# Side-chain edits in a nanobody modeled against RimI

The chosen site on the bacterial ribosomal protein S18 acetylase RimI posed a problem of mixed chemistry. Its helices interspersed nonpolar side chains with acidic ones, beside a strand that offered backbone hydrogen bonding. A binder had to cover the nonpolar surface while accommodating the charges. All structures were computed, so every binding effect below is a prediction, not a measurement.

Target sequence: MKVTIESISTDQLDPLQALCIATFTETYGSQNTKSDLENYLETNFNSAQLKKELENPQSEYYFVKVDGAIAGYLKVNVGDAQTEIKEQNGLEIERIYVSRAYQGKKLGQALFEKAMERARFHKTAFLWLGVWDQNTNAIGFYERNGFKTFDTHVFQLGDDMQTDLMMKLELA

Starting nanobody: QVQLVETGGGLVQPGGSLRLSCTASGFTVSDYIMTWYRQAPGKQRELVAVILEDIPILNYTDSVRGRFTISRDNTKNMVYLQMNSLKPEDTAVYYCNVLVYDSWGQGTQVTVSS

In silico complex, binder last:
């Protein structure tokens, strides 16, 4: 089994788009109306929006691949591309996902290690993320990697209000 | 060997219906994210519909919402695109894709002509 992590280029927009839509739907689909979900997907995961993000040097997307098959992805942001925190010395993990067909192979850890590599490359002082407070598996993963909750944030998806834990990992 | 074959395209009048089929071999469609794309002449390929493992994701784009439906038949290892209320703007080559392998079929032509 060969695991690789590769930066995503604009010629890979189609698989990136489909993966973003599928993973968001898997996470939030049961909690929202079909109409609210579809509107969010079209607004946030259309081809033009994803192309703009791929062309922004402060946003980085990576596939994790197993024997050449796309198994998951990572999105990290620095500088003004960060979604919540304005501090220039932070790196945001905005999205980290491993498909169910490839779970149990430590690919989430491999993607997190890539985020750590990018945080050091950008000379940031910390990593941060928001995670839905009911996603206990993800919270456990981040705590095992040294993240600690420092705030909470209410996130609105359509008419529904979600609480995110804001988690941070300080770098030495 | 992963293989995808699209069928069911053809010429249809506006307001008509077609059902596109995608026959998969070398993998089990129920285990993977399956998609339909279309590409009209001179345009960029666009995502039409996605089906996630056990969670169907219906029409993605506003232009096909309420008219197209993605589904699958696991016993036949097939994915379908039911296309209703067809318009001239739906004229395109339609492609089936399995995301994990980034593997594509040859496409099937749909022509909607008034």
């Amino acid at each position: 089994m060969k695991v690789t992590i590769e930066s995503i280029s604009t010629d890979q927009l189609d698989p990136l788009q489909a993966l973003c839509i599928a993973t968001f739907t898997e996470t939030y689909g049961s909690q929202n109306t079909k109409s609210d979900l579809e509107n969010y997907l079209e607004t946030n995961f259309n081809s033009a929006q994803l192309k703009k993000e791929l062309e922004n040097p402060q946003s980085e997307y990576y596939f994790v691949k197993v024997d050449g098959a796309i198994a998951g992805y990572l999105k990290v942001n620095v500088g003004d591309a960060q979604t919540e925190i304005k501090e220039q010395n932070g790196l945001e993990i905005e999205r980290i996902y491993v498909s169910r067909a490839y779970q149990g192979k430590k690919l989430g850890q491999a993607l997190f290690e890539k985020a750590m590599e990018r945080a050091r490359f950008h000379k940031t002082a910390f990593l941060w993320l928001g995670v839905w407070d009911q996603n206990t598996n993800a919270i456990g993963f981040y705590e095992r990697n040294g993240f600690k909750t420092f705030d909470t944030h209410v996130f609105q998806l359509g008419d529904d209000m979600q609480t995110d834990l804001m988690m941070k990992l300080e770098l030495a | 060997q992963v293989q995808l074959v699209e069928t069911g395209g053809g010429l249809v009048q506006p307001g008509g219906s077609l059902r596109l089929s995608c026959t998969a071999s070398g993998f089990t469609v129920s285990d993977y994210i399956m998609t339909w794309y279309r590409q009209a002449p001179g345009k960029q390929r666009e995502l039409v519909a996605v089906i996630l493992e056990d969670i169907p994701i219906l029409n993605y784009t506003d232009s096909v919402r309420g008219r197209f439906t993605i589904s699958r038949d696991n016993t036949k290892n097939m994915v379908y695109l039911q296309m209703n209320s067809l318009k001239p703007e739906d004229t395109a080559v339609y492609y089936c894709n399995v995301l994990v392998y980034d593997s594509w079929g040859q496409g099937t032509q749909v022509t909607v002509s008034s």

Residues were numbered sequentially along each chain, not by an antibody scheme. Each mutant was built from and compared with the parent, the best design up to that point.

## I33F, L58F, N59D and L99I

Against the parent, I33F, L58F, N59D and L99I together gave far weaker predicted binding. Binder I33 (CDR1) had rested on target A22, and binder L99 (CDR3) on target P15, A18, L19 and I70. CDR2 positions 58 and 59 had contributed little contact. The mutant could not be placed reliably, so no single edit could be blamed.

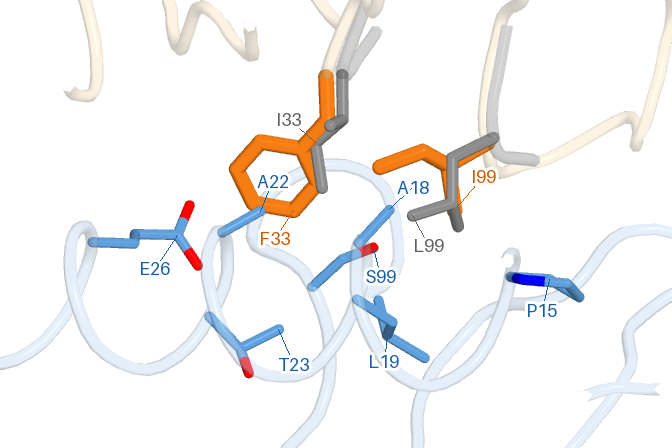
L99I and I33F near target P15, A18, L19 and A22, with old side chains gray, new ones orange and target residues blue. In every panel, a dashed line is a polar contact in that particular model; the description keeps to bonds found in a majority of the models.

## V50Q and I57L

The predicted result of V50Q with I57L was much worse. In CDR2, V50 had grazed target I21, while I57 had lain against target I21 and T25. No dependable complex emerged. A polar amide may have suited this nonpolar patch poorly, although the change in branching at 57 could also have mattered.

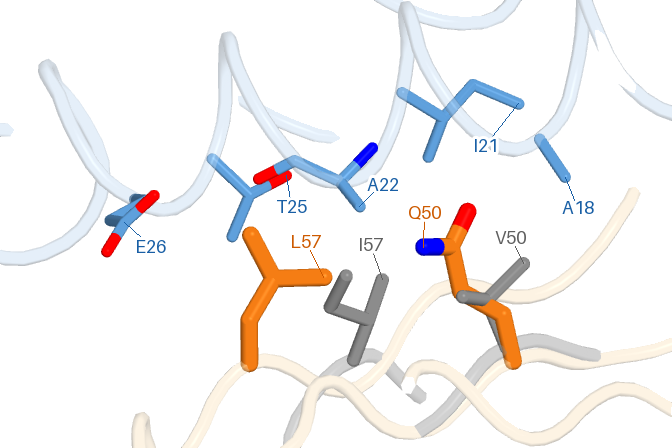
I57L and V50Q laid onto the parent's pose, near target I21, A22 and T25.

## Y32E

With Y32E, the nanobody was predicted to bind about as tightly as the parent. Neither side chain at this CDR1 position made a lasting target contact, which probably explained the tolerance. Binder Y101 lost its contact with target A69 at no evident cost.

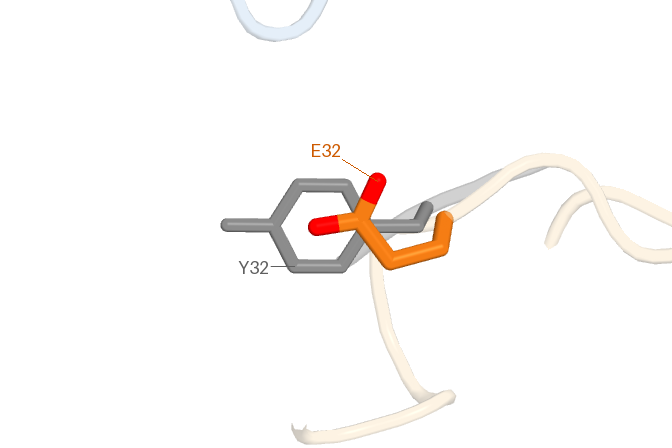
Y32E, with no target residue close enough to be drawn.

## I33D, E53R, V100Y and Y101F

Relative to the parent, the mutant carrying I33D, E53R, V100Y and Y101F was predicted to be far weaker. Its binding geometry was uncertain. The edits put a charge where binder I33 had met target A22 and reversed one near target E26. They also altered CDR3, where V100 had formed a backbone hydrogen bond with target I70 and Y101 had touched target A69. Their effects could not be separated.

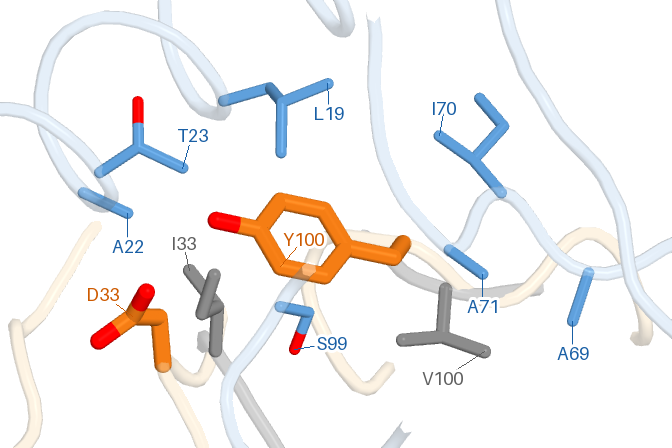
V100Y and I33D near target L19, A22, A69 and I70.

## I57L, L58V, L99M and Y101Q

The combination of I57L, L58V, L99M and Y101Q was computed to be worse. Binder L57 kept target T25 but lost I21, and binder V58 remained marginal. Binder M99 retained target P15 and L19 without A18 or I70, and binder Q101 left target A69. Thinner nonpolar coverage plausibly accounted for the decline.

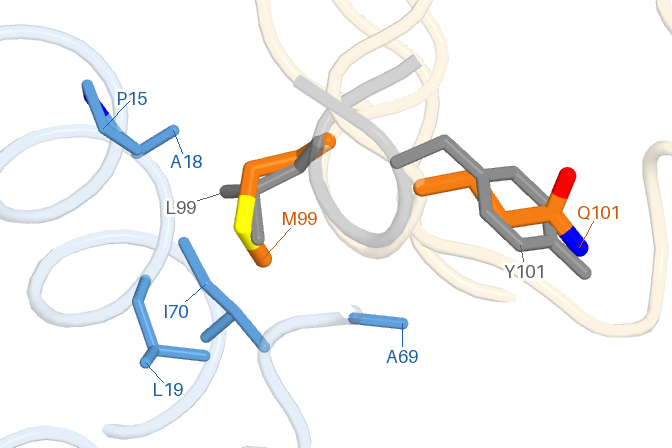
L99M and Y101Q near target P15, A18, L19, A69 and I70.

## V50E

V50E was predicted to make the nanobody bind far more loosely. Although the valine had only brushed target I21, glutamate left no credible docking arrangement. This lone edit showed that a lightly contacting position could still be demanding, perhaps because a carboxylate is costly to bury beside nonpolar residues.

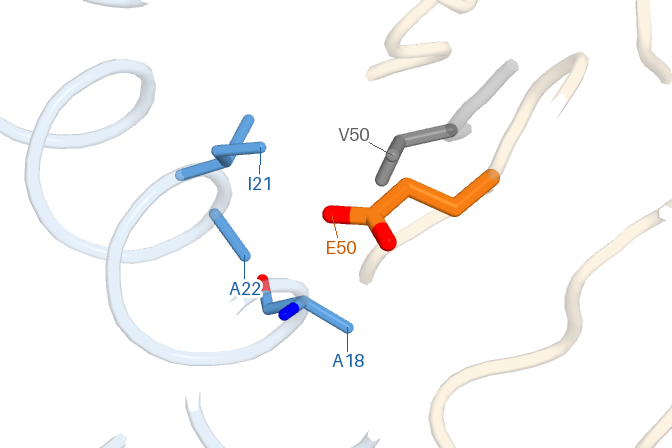
V50E near target A18, I21 and A22.

## T35S, I57R, L58V and V100I

Compared with the parent, T35S, I57R, L58V and V100I jointly gave much weaker modeled binding. Binder positions 35 (CDR1) and 58 stayed peripheral, and binder R57 touched target T25 but not I21. Binder I100 preserved the backbone bond to target I70, and binder E53 reached target R100. Binder L99, however, lost target A18 and I70, suggesting a less snug CDR3.

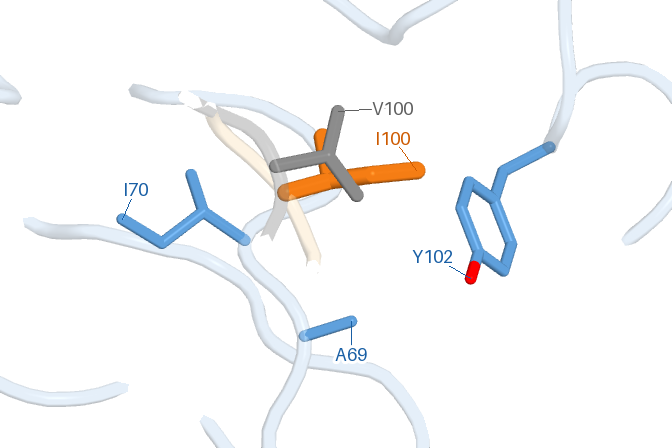
V100I near target A69, I70 and Y102.

## I33V and V50A

The prediction for I33V with V50A was far worse. Binder V33 still met target A22, but binder A50 no longer reached target I21, and binder L52 lost target A22. Shrinking both side chains may have left this patch underfilled.

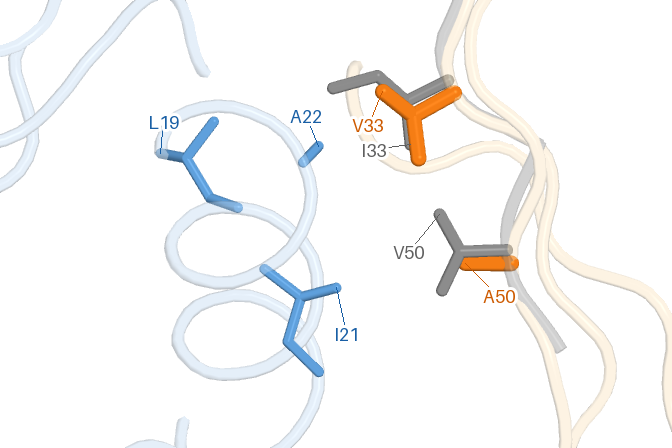
I33V and V50A near target L19, I21 and A22.

## E53P

With E53P, the nanobody was predicted to bind more tightly. The CDR2 glutamate had sat close to the like charge of target E26, whereas proline made no persistent contact. Relief of repulsion was the likely explanation, possibly helped by a stiffer loop. This mutant became the parent.

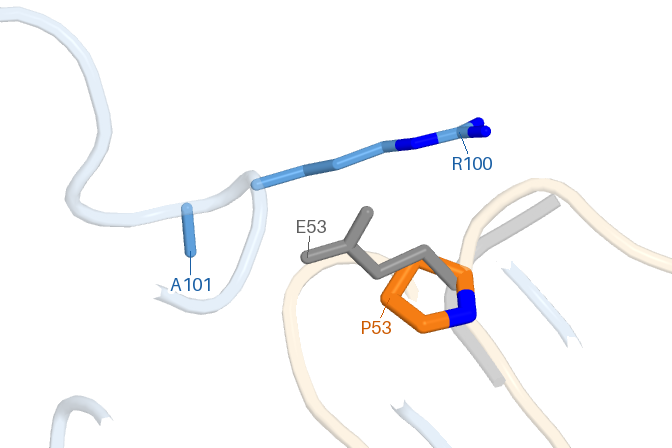
E53P near target R100 and A101.

## V50F, L58N, N59R and V100Y

Against the new parent, V50F, L58N, N59R and V100Y together were predicted to be far weaker. Binder F50 met target A18 and I21, binder R59 formed a salt bridge with target E42, and binder Y100 hydrogen-bonded to the backbone of target D14 and P15. But the nanobody shifted, and its framework residues Y37 and R45 released target D14. Binder position 58 also lost target E38 and L41, and the backbone bond to target I70 disappeared. The new contacts apparently could not replace the old.

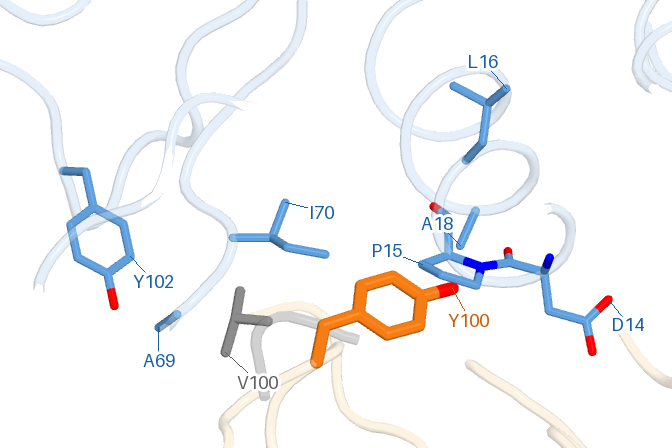
V100Y near target D14, P15, A18 and I70.

## L58I

The predicted effect of L58I was essentially neutral. The binder side chain moved from target E38 and L41 to I21 and T25, seemingly trading one contact patch for a comparable one. The parent was retained.

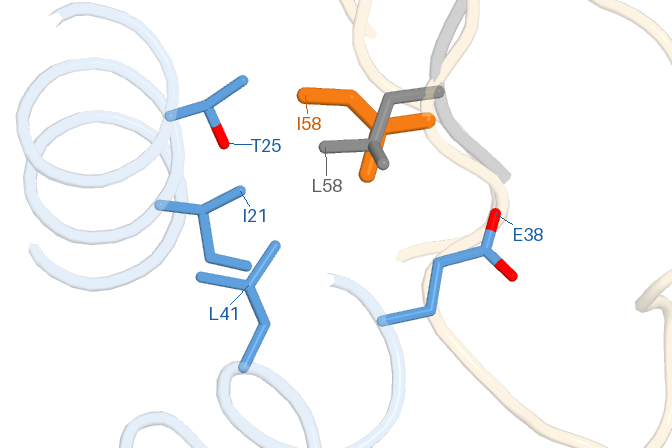
L58I near target I21, T25, E38 and L41.

## S30G

The S30G mutant was expected to bind much like the parent. Neither serine nor glycine at this CDR1 position engaged the target consistently, so there was probably little to gain or lose. The edit was not kept.

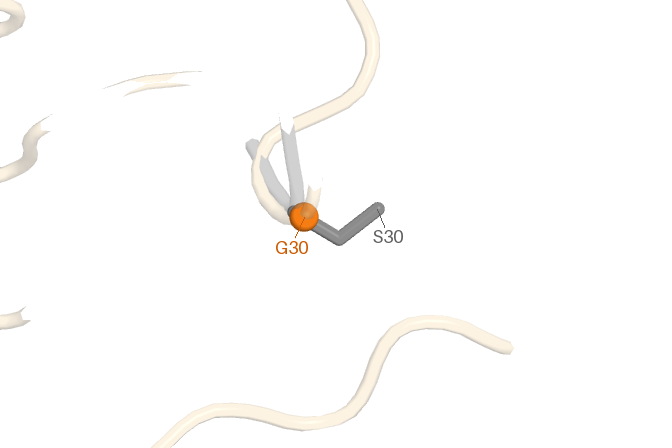
S30G, with no target residue near enough to be shown.

## V100A and D102N

Relative to the parent, V100A with D102N gave stronger predicted binding. Binder A100 gave up side-chain contact with target I70 and Y102 but kept the backbone bond to I70. Binder N102, also in CDR3, settled against target P15, which aspartate had only skimmed. A smaller side chain at the strand or one less charge near an acidic surface could have helped, and both edits were carried forward.

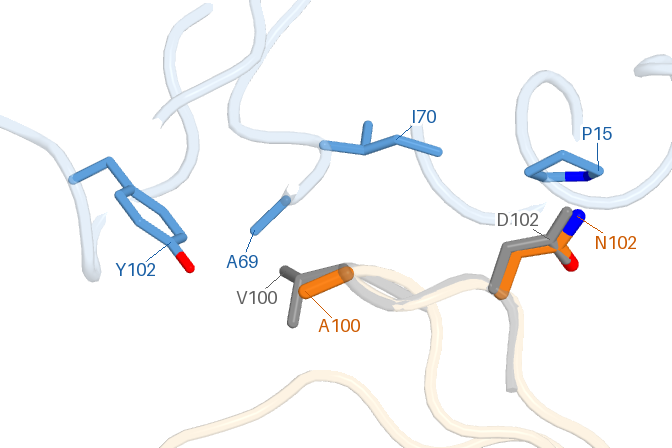
V100A and D102N near target P15, A69, I70 and Y102.

## Y32E, P56S, I57S and L58I

The set Y32E, P56S, I57S and L58I was computed to be better. Binder S57 hydrogen-bonded to target K34, which isoleucine had merely grazed. Binder position 58 extended its contact from target L41 to T25, L37 and E38 as well, while binder positions 32 and 56 remained largely uninvolved. Since Y32E and L58I had each been neutral alone on earlier parents, the serines may have helped CDR2 settle, although neither was isolated. This mutant became the parent.

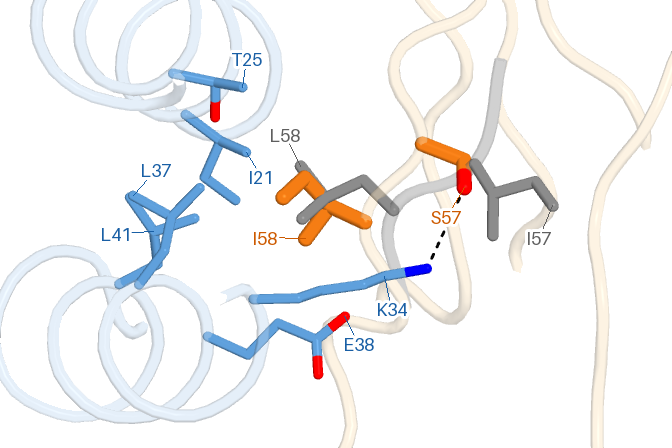
L58I and I57S near target T25, K34, L37, E38 and L41.

## L99M

L99M left predicted binding about as tight as the parent's. Methionine kept leucine's contacts with target A18, L19 and I70 and added P15. Either nonpolar side chain appeared adequate here, and leucine stayed.

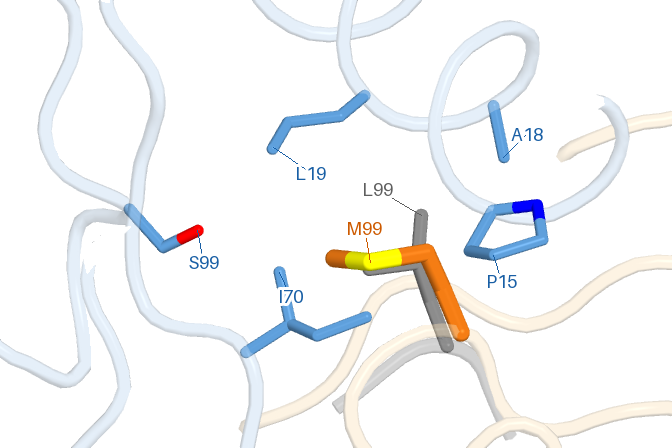
L99M near target P15, A18, L19 and I70.

## P53V and I58L

Against the parent, P53V with I58L was predicted to be roughly equivalent. Binder V53 lightly touched target A101, while binder L58 held target T25 and E38 but lost L37 and L41. The tolerance for valine suggested that removing the charge at 53 had mattered more than proline's rigidity. Neither edit was adopted.

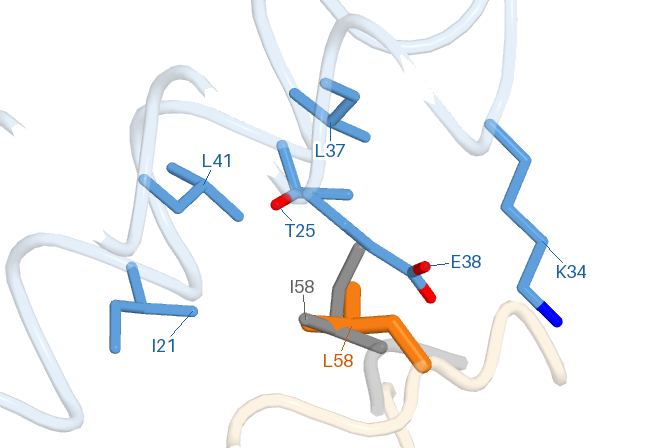
I58L near target T25, L37, E38 and L41.

## A100Y

The modeled outcome of A100Y was far worse. Tyrosine lay against target A69 and Y102, but the backbone bond to target I70 was lost. Binder L99 exchanged target I70 for P15, and binder Y101 left target A69. A new hydrogen bond from binder Y60 to the backbone of target E42 did not compensate. The bulky ring probably displaced CDR3 from the strand, consistent with the poor predictions for both earlier mutants with tyrosine here.

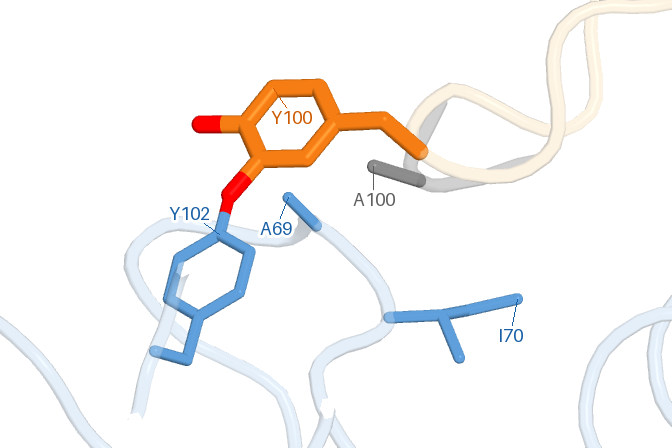
A100Y near target A69, I70 and Y102.

## The best design and what the site favored

The best design carried Y32E, E53P, P56S, I57S, L58I, V100A and D102N. It had a confidently modeled interface and was predicted to bind far better than the starting nanobody.

Final sequence: QVQLVETGGGLVQPGGSLRLSCTASGFTVSDEIMTWYRQAPGKQRELVAVILPDISSINYTDSVRGRFTISRDNTKNMVYLQMNSLKPEDTAVYYCNVLAYNSWGQGTQVTVSS

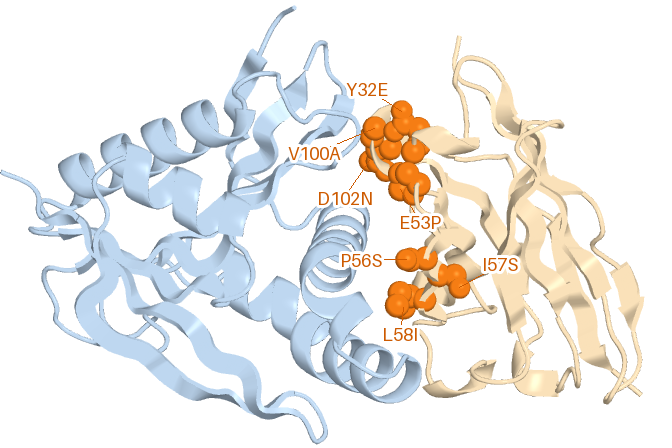
The whole final complex, with the target pale blue, the binder pale orange and side chains that differ from the start as orange spheres.

The predictions favored a nonpolar center: binder I33 and L52 over target A22, leucine or methionine at binder 99 against target A18, L19 and I70, and isoleucine or leucine at binder 58 near target T25 and E38. Valine remained the choice at binder 50, where every mutant with a replacement fared far worse, though only glutamate was tested alone.

Polar contacts surrounded this center. Framework Y37 and R45 held target D14, framework R65 paired with target E38 and E42, and framework Y60 hydrogen-bonded to target Q17 and N46. In CDR2, D54 formed a salt bridge with target R100, and S57 bonded to target K34. In CDR3, the models favored a small residue at 100 with its backbone bonded to target I70, accompanied by a neutral asparagine at 102.

Binder positions 30 and 32 tolerated the changes tried. The predictions argued against an acid at binder 50 or 53, tyrosine at binder 100, and new contacts gained at the expense of the hold on target D14 and I70.